# Designing an antibody Fv against an ARC6 IMS domain-containing protein

The target is an ARC6 IMS domain-containing protein from Calotrichaceae.

Target sequence: MKAASIIETAEHPTNDQLCTIARTYILEEHARVGDRIYYWDNWNISVGANSSASEPTLDNDTYSWATTLSCDITNIEVSERNDIEQEYLVTVAADITVGSGSNSNLSETENQEIEYEKHVFFCYIKSIQGDYLVTSVEE

Starting Fv, numbered sequentially along each chain: VH: EVQLVESGGGLIQPGGSLRLSCAASGFTFDRSMSSWVRQAPGKGLEWVSVILRLGTTYYADSVKGRFTISRDNSKNTLYLQMSSLRAEDTAVYYCARQKPLGLAYWGQGTMVTVSS VL: DIQMTQSPFTLSASVGDRVTITCRASQSVFAFLNWYQQKPGKAPKLLIYAVDKLQSGVPSRFSGSESGTDFTLTISSLQPEDFATYYCQQTYTTPYTFGQGTKVEIK

Modelled complex:
């Protein structure tokens, strides 16, 4: 009887809890506001790819960059619930501002263009060892 | 190569039943959002039904209770089971897959004609 | 249900014209607004998703924008292959309603 009042606590996550989990993940882990990503037109031998989170060290490379300047979540809702399988989908609409530039034009460090983008993210949330975690994000 | 191919259309009498199939290649229906959309001859597009990423289904009021959307992941096939068909159900039926947010992939359509 | 009202229903234009088609939602649909092109006897083709995102393979003369619940598809310089019927669609909440369509015809 001593735990009876605690039993009224939901065994399944509420929509508010799910939205909080997704919001935190999108803002802190997925959007990565302030992080700059570098891009090359061709495969870059030094990096082994055509993009990198690390600033290029080679002076002769021509590259561009993009930085997420802001991410404003405009709508967030639980779009599907499966309490039996403990699997949930949260849909997140966001207005994202991106700054970009290129080292071929002017300063290598300043954003040369600001773009305003609308995005929708689909956050899958699953129970893993008693915790509800975002396991993937689709855009 | 994503491809969607509908089949199962034809001529049927009012009150009859018909099952439409949509076979997919280049992606799986599991964990994907897929719709049936229809278009009566000379008319606009009408959304019919959707199966959401986790399996939740929704229907237009005009078909609710008569049509059932489903998918068979082992055959990678989407279905529309239609029953109690009416003349106003006469249309080309398209299956379509949402990616990322719009219906980016469409089949060629299959014609369903409901007439006495 | 969210009603999607397109205007105009029919539009006559010449090659090279700037064409603007509007779609009004009866309530907010946030970023869940798509545009399709359909030619006679063919399946619809996605042009724009999420208000302003160009689908892969769609020419850059197509663009989308919004102001509140009003959405706009713009063709900056109409080409012969752009004579078709255009539909908007909201996918925020079921039923995922389409607009009535706008037929773009040769002037």
């Amino acid at each position: 009887m001593k735990a009876a009042s605690i039993i009224e606590t939901a065994e399944h996550p509420t929509n508010d809890q799910l939205c909080t989990i997704a919001r935190t993940y999108i803002l802190e882990e997925h959007a990565r506001v302030g992080d700059r990503i570098y891009y090359w037109d061709n495969w870059n031998i030094s990096v082994g790819a055509n993009s990198s989170a690390s600033e290029p060290t080679l002076d002769n490379d021509t590259y561009s960059w993009a930085t997420t300047l802001s991410c404003d979540i405009t709508n967030i809702e639980v779009s599907e619930r499966n309490d039996i399988e403990q699997e949930y989908l949260v849909t997140v609409a966001a207005d994202i501002t991106v700054g970009s530039g290129s080292n071929s034009n002017l300063s290598e460090t300043e954003n040369q263009e600001i773009e305003y983008e609308k995005h929708v993210f689909f956050c899958y949330i699953k129970s893993i060892q008693g915790d509800y975690l975002v396991t993937s994000v689709e855009e | 190569e994503v491809q969607l191919v509908e089949s199962g259309g034809g001529l049927i009498q009012p009150g009859g039943s018909l099952r439409l199939s949509c076979a997919a290649s280049g992606f799986t229906f599991d964990r994907s959002m897929s719709s049936w959309v229809r278009q009566a001859p000379g008319k606009g597009l009408e959304w019919v039904s959707v199966i959401l990423r986790l399996g939740t289904t929704y229907y237009a009021d005009s078909v609710k209770g008569r049509f059932t959307i489903s998918r068979d992941n082992s055959k990678n096939t989407l279905y529309l089971q239609m029953s109690s068909l009416r003349a106003e159900d006469t249309a080309v039926y398209y299956c379509a897959r949402q990616k990322p947010l719009g219906l980016a992939y469409w089949g060629q359509g299959t014609m369903v004609t409901v007439s006495s | 249900d969210i009603q999607m009202t397109q205007s105009p229903f029919t539009l006559s234009a010449s090659v090279g014209d700037r064409v603007t088609i509007t779609c009004r939602a009866s309530q907010s649909v946030f970023a869940f607004l798509n545009w399709y092109q359909q030619k006679p006897g063919k399946a619809p083709k996605l042009l724009i998703y999420a208000v302003d995102k160009l689908q892969s393979g769609v020419p850059s003369r197509f663009s989308g924008s919004e102001s509140g619940t009003d959405f706009t598809l713009t063709i900056s310089s109409l080409q012969p292959e752009d004579f078709a019927t255009y539909y908007c669609q909201q996918t925020y909440t079921t039923p995922y309603t389409f607009g009535q369509g706008t037929k773009v015809e040769i002037k």

All structures here are computed rather than measured, so every effect on binding is a prediction.

## CDR-H1, CDR-H2, CDR-L1 and CDR-L3

Problem: The starting Fv has no reliable pose, so its contacts are unknown. What follows from mutating VH Arg31 to Gly in CDR-H1 and VH Leu54 to Ile in CDR-H2?

Solution: The candidate ranks lower and is dropped. Its placement is also uncertain, so contacts cannot explain the result.

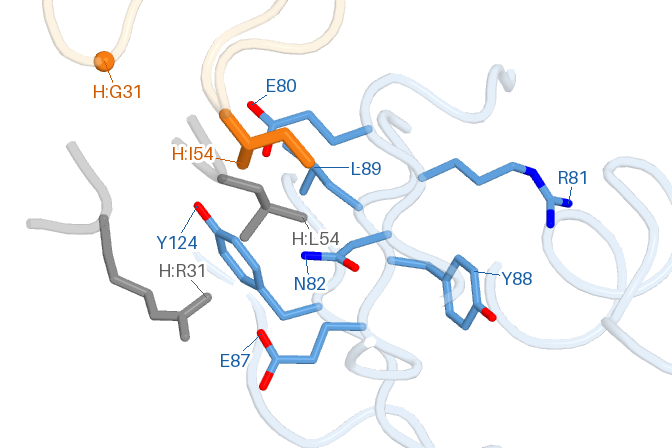
VH Arg31 to Gly and Leu54 to Ile near target Glu80, Glu87 and Tyr124, with old side chains gray, new ones orange and target residues blue. Dashes in these pictures mark polar contacts in a single prediction; only those that persist from model to model count as bonds in the text.

Problem: VL Phe30 in CDR-L1 likewise has no known partner. How does Phe30 to Met fare?

Solution: It gives a predicted loss, and the parent sequence stays. A flexible chain replaces a rigid ring, but without a dependable pose the cause is unclear.

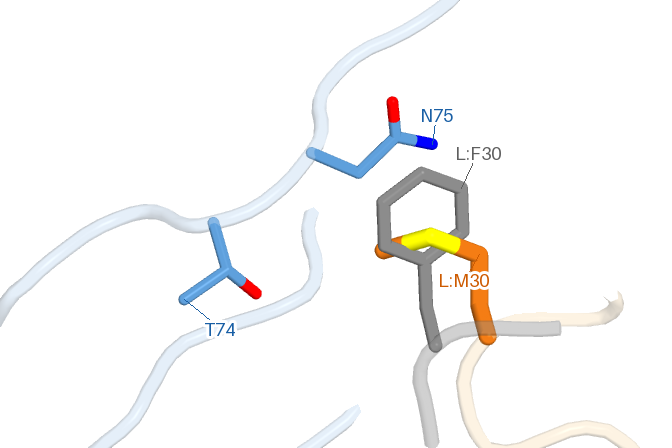
VL Phe30 to Met beside target Thr74 and Asn75.

Problem: What about VL Phe30 to Tyr together with VL Tyr92 to Lys in CDR-L3, another position with unknown contacts?

Solution: The candidate ranks higher and becomes the parent sequence. A credible pose appears, with Tyr30 against target Thr74 and Asn75 and Lys92 forming a salt bridge to target Glu77. Charge pairing may help locate the Fv on this acidic surface, though either mutation could be responsible.

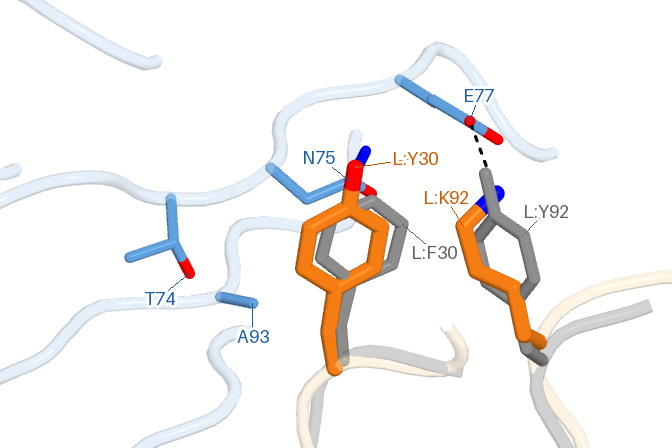
VL Phe30 to Tyr and Tyr92 to Lys with target Thr74, Asn75 and Glu77.

Problem: VH Leu54 lies against target Glu80, Glu87, Tyr88, Leu89 and Tyr124, and its backbone hydrogen-bonds to Glu80. What does Leu54 to Phe do?

Solution: It is predicted to strengthen binding and is carried forward. Phe54 keeps the same partners, while neighboring VH Arg53 gains packing and a hydrogen bond with target Tyr124. The broader ring probably fills this partly hydrophobic patch better and settles the loop.

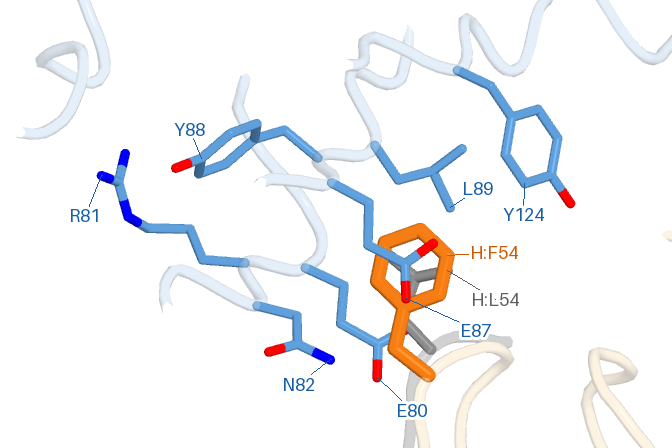
VH Leu54 to Phe among target Glu80, Glu87, Tyr88, Leu89 and Tyr124.

## The loops around target Lys118, Val120 and Glu80

Problem: VH Pro100 in CDR-H3 rests on target Phe122 and Glu139, while VL Ala50 in CDR-L2 only grazes target Lys118. What happens with Pro100 to His plus Ala50 to Tyr?

Solution: The modelled interface improves, and both mutations join the parent sequence. His100 trades proline's packing for a hydrogen bond to the backbone of target Glu139. Tyr50 covers target Val120, and VL Phe32 now reaches target Ala93. The polar bond and the added nonpolar cover may both help, but their shares cannot be separated.

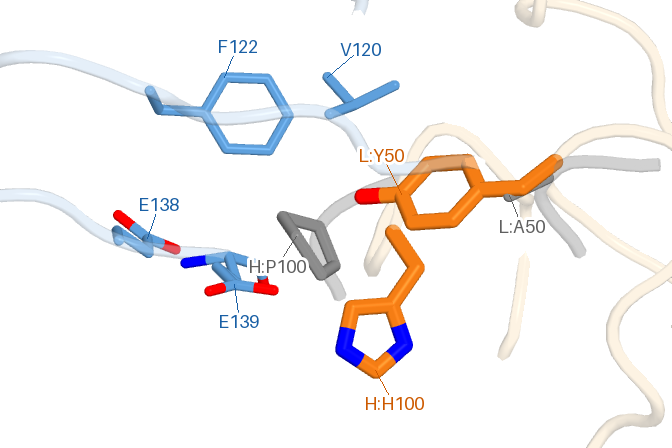
VH Pro100 to His and VL Ala50 to Tyr with target Val120, Phe122 and Glu139.

Problem: VH Leu52 in CDR-H2 leans on target Glu80, and VL Asp52 in CDR-L2 just brushes target Lys118. How do Leu52 to Gln and Asp52 to Gly compare?

Solution: Predicted binding is about the same, so neither is kept. Gln52 still meets Glu80 and adds a hydrogen bond to the backbone of target Ser79, while Gly52 has no lasting contact. The new bond may only repay the cost of taking glutamine out of water, or the two mutations may offset each other.

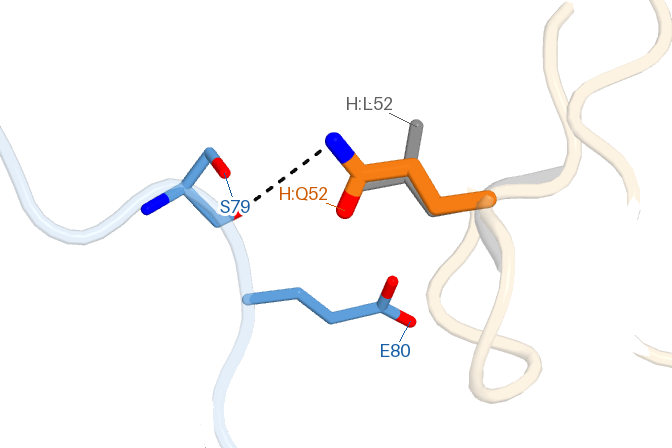
VH Leu52 to Gln beside target Ser79 and Glu80.

Problem: Given its faint contact with target Lys118, what comes of VL Asp52 to Trp?

Solution: The candidate ranks about level with the parent sequence, which stays. Trp52 lies against target Glu117 and Lys118 and hydrogen-bonds to the Lys118 backbone, but VL Lys53 loses its own bond to that backbone. One interaction seems simply to replace another.

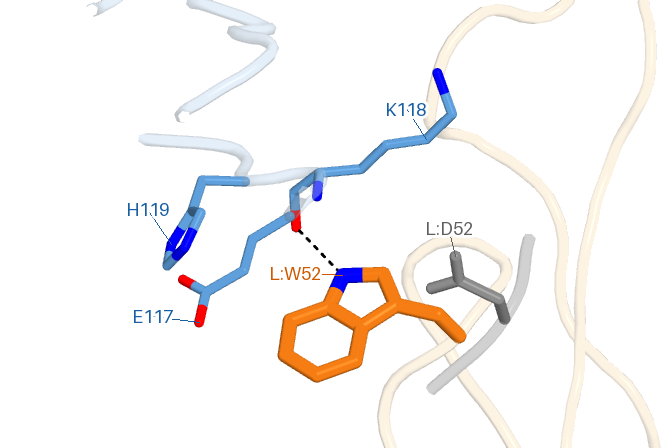
VL Asp52 to Trp with target Glu117, Lys118 and His119.

Problem: VL Phe32 in CDR-L1 spans target Thr91, Ala93 and Val120. What is the effect of Phe32 to His?

Solution: This mutation is predicted to weaken binding and is discarded. His32 retains only Val120, although VH His100 picks up packing against target Glu139. A smaller, more polar ring probably covers these short, largely nonpolar side chains less well.

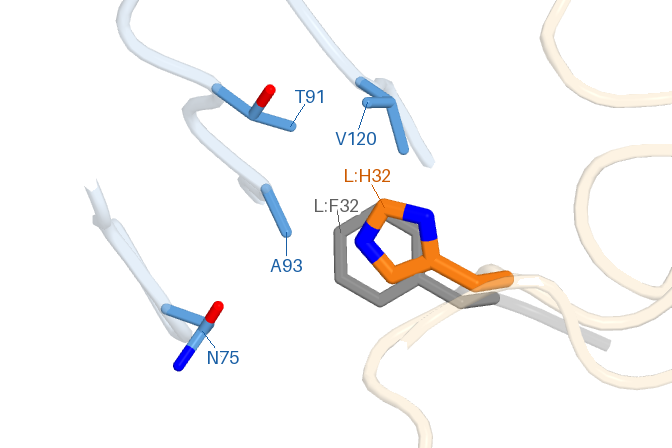
VL Phe32 to His facing target Thr91, Ala93 and Val120.

## CDR-H2 and the light-chain loops

Problem: VH Thr56 in CDR-H2 touches target Glu80 and hydrogen-bonds to it through both backbone and side chain. VL Lys92 pairs with target Glu77. What results from Thr56 to Ile with Lys92 to Leu?

Solution: The predicted loss is large, and the candidate, which has no reliable pose, is dropped. Neither new side chain can hydrogen-bond or carry charge, so two target glutamates presumably lose polar partners at once.

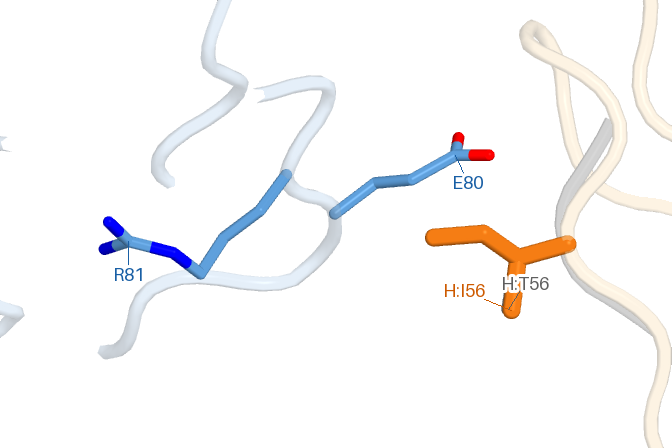
VH Thr56 to Ile, overlaid on the parent pose, near target Glu80 and Arg81.

Problem: VH Phe54 occupies the patch around target Leu89 and Tyr124, and VL Ala31 in CDR-L1 scarcely reaches target Val120. How does Phe54 to Asn with Ala31 to Trp perform?

Solution: It ranks far lower, cannot be placed with confidence and is not kept. Small, polar asparagine may leave the patch underfilled, in keeping with the preference for Phe over Leu. Tryptophan might also crowd its neighbors.

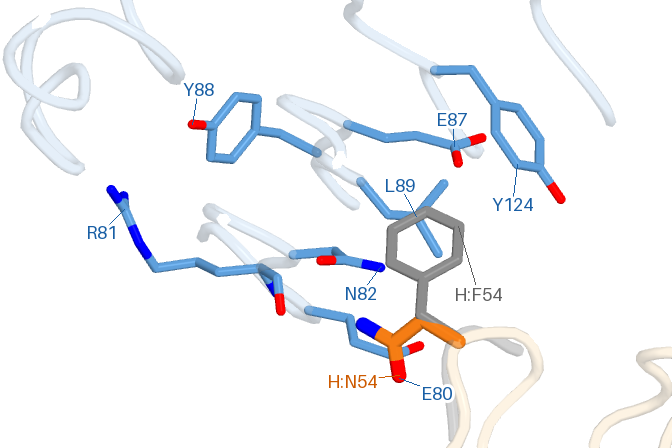
VH Phe54 to Asn, overlaid on the parent pose, among target Glu87, Tyr88, Leu89 and Tyr124.

Problem: VL Tyr50 covers target Val120, and VL Lys92 bridges to target Glu77. What do Tyr50 to His and Lys92 to Tyr, its starting residue, bring?

Solution: The pair is predicted to diminish binding sharply and is set aside. No trustworthy pose remains. Both candidates that remove Lys92 lose their pose, which suggests that its charge matters, although each also carries a second mutation.

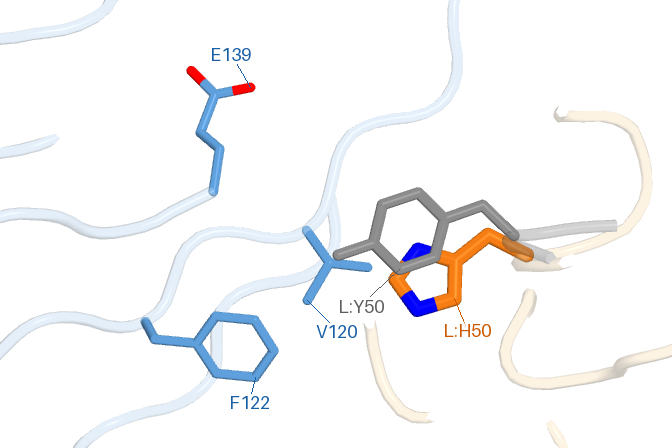
VL Tyr50 to His, overlaid on the parent pose, near target Val120, Phe122 and Glu139.

## The strands bearing target Phe122 and Glu138

Problem: VH Leu101 in CDR-H3 sits on target Phe122, and VL Phe32 on target Thr91, Ala93 and Val120. What follows from Leu101 to Gly and Phe32 to Val?

Solution: The modelled interface deteriorates greatly, so the parent sequence stands. Gly101 makes no stable contact and Val32 only skims Val120. VL Val51 and VL Lys53 also let go of target Lys118. Shrinking two hydrophobic side chains probably hollows out the interface and loosens CDR-L2.

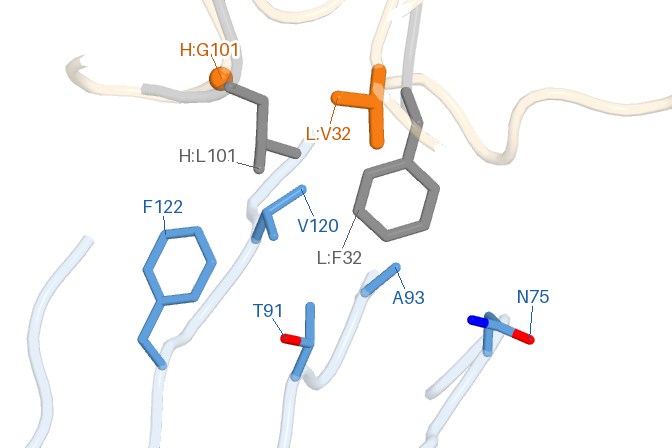
VH Leu101 to Gly and VL Phe32 to Val with target Thr91, Ala93, Val120 and Phe122.

Problem: VH Leu101 contacts only target Phe122. How does Leu101 to Phe fare?

Solution: The result is a predicted loss, and leucine stays. Phe101 reaches target Thr91 and Val120 as well as Phe122, so the contacts alone do not explain the outcome. The ring may fit awkwardly beside VL Phe32, which shares Thr91 and Val120.

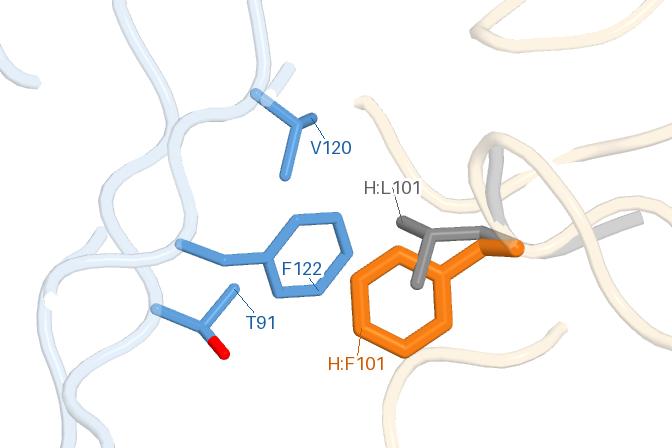
VH Leu101 to Phe against target Thr91, Val120 and Phe122.

Problem: VH Arg53 in CDR-H2 lies across target Leu89 and Phe122, hydrogen-bonds to target Tyr124 and forms a salt bridge with target Glu138. Its backbone bonds to target Glu80, as does VH Thr56. What happens with Arg53 to Glu and Thr56 to His?

Solution: The candidate ranks much lower and is not adopted. Glu53 keeps the hydrogen bonds and rests on Tyr124, but loses Leu89, Phe122 and the salt bridge. His56 preserves the Glu80 contacts, while VH Phe54 exchanges target Tyr124 for Arg81. Charge reversal near Glu138 is the likelier cause, though it is not tested alone.

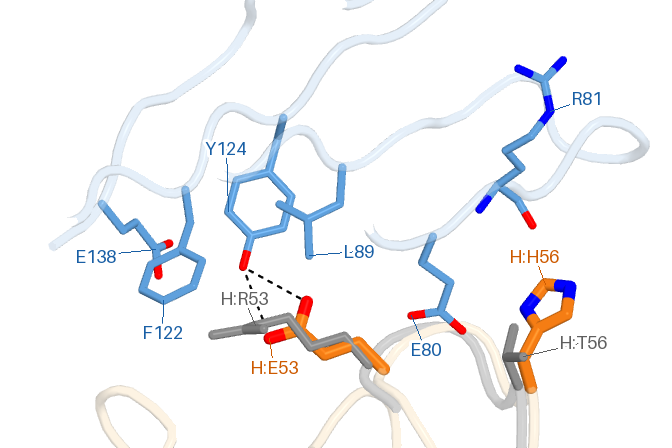
VH Arg53 to Glu and Thr56 to His with target Glu80, Leu89, Phe122, Tyr124 and Glu138.

## The whole interface

The best design carries VH Leu54 to Phe and Pro100 to His, plus VL Phe30 to Tyr, Ala50 to Tyr and Tyr92 to Lys. It ranks far higher than the starting Fv, and its predicted interface is moderately confident.

Final sequence: VH: EVQLVESGGGLIQPGGSLRLSCAASGFTFDRSMSSWVRQAPGKGLEWVSVILRFGTTYYADSVKGRFTISRDNSKNTLYLQMSSLRAEDTAVYYCARQKHLGLAYWGQGTMVTVSS VL: DIQMTQSPFTLSASVGDRVTITCRASQSVYAFLNWYQQKPGKAPKLLIYYVDKLQSGVPSRFSGSESGTDFTLTISSLQPEDFATYYCQQTKTTPYTFGQGTKVEIK

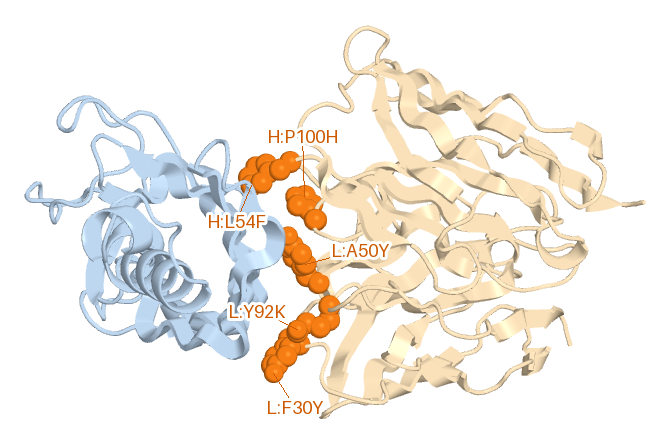
The final complex, with the target pale blue, the binder pale orange and side chains that differ from the start as orange spheres.

The predictions favor positive charges opposite the target's glutamates: VH Arg53 at Glu138, VL Lys92 at Glu77 and VH Arg31 at Glu87. Target Lys118 takes the opposite charge, from framework VL Glu66. The backbone of VH residues 53 to 56 holds target Glu80, helped by a polar side chain at 56, and VH His100 bonds to the backbone of target Glu139.

Aromatic rings suit the packing sites: VH Phe54 by target Leu89 and Tyr124, VL Phe32 over Thr91, Ala93 and Val120, VL Tyr50 on Val120, and VL Tyr30 by Thr74 and Asn75. Against target Phe122, medium-sized VH Leu101 is preferred to Phe.

The models argue against removing the salt bridges at VH 53 and VL 92, and against smaller or more polar residues at VL 32 or VH 54, although much of that evidence comes from paired mutations. Extra contacts alone, as with VL Trp52 or VH Phe101, bring no predicted gain.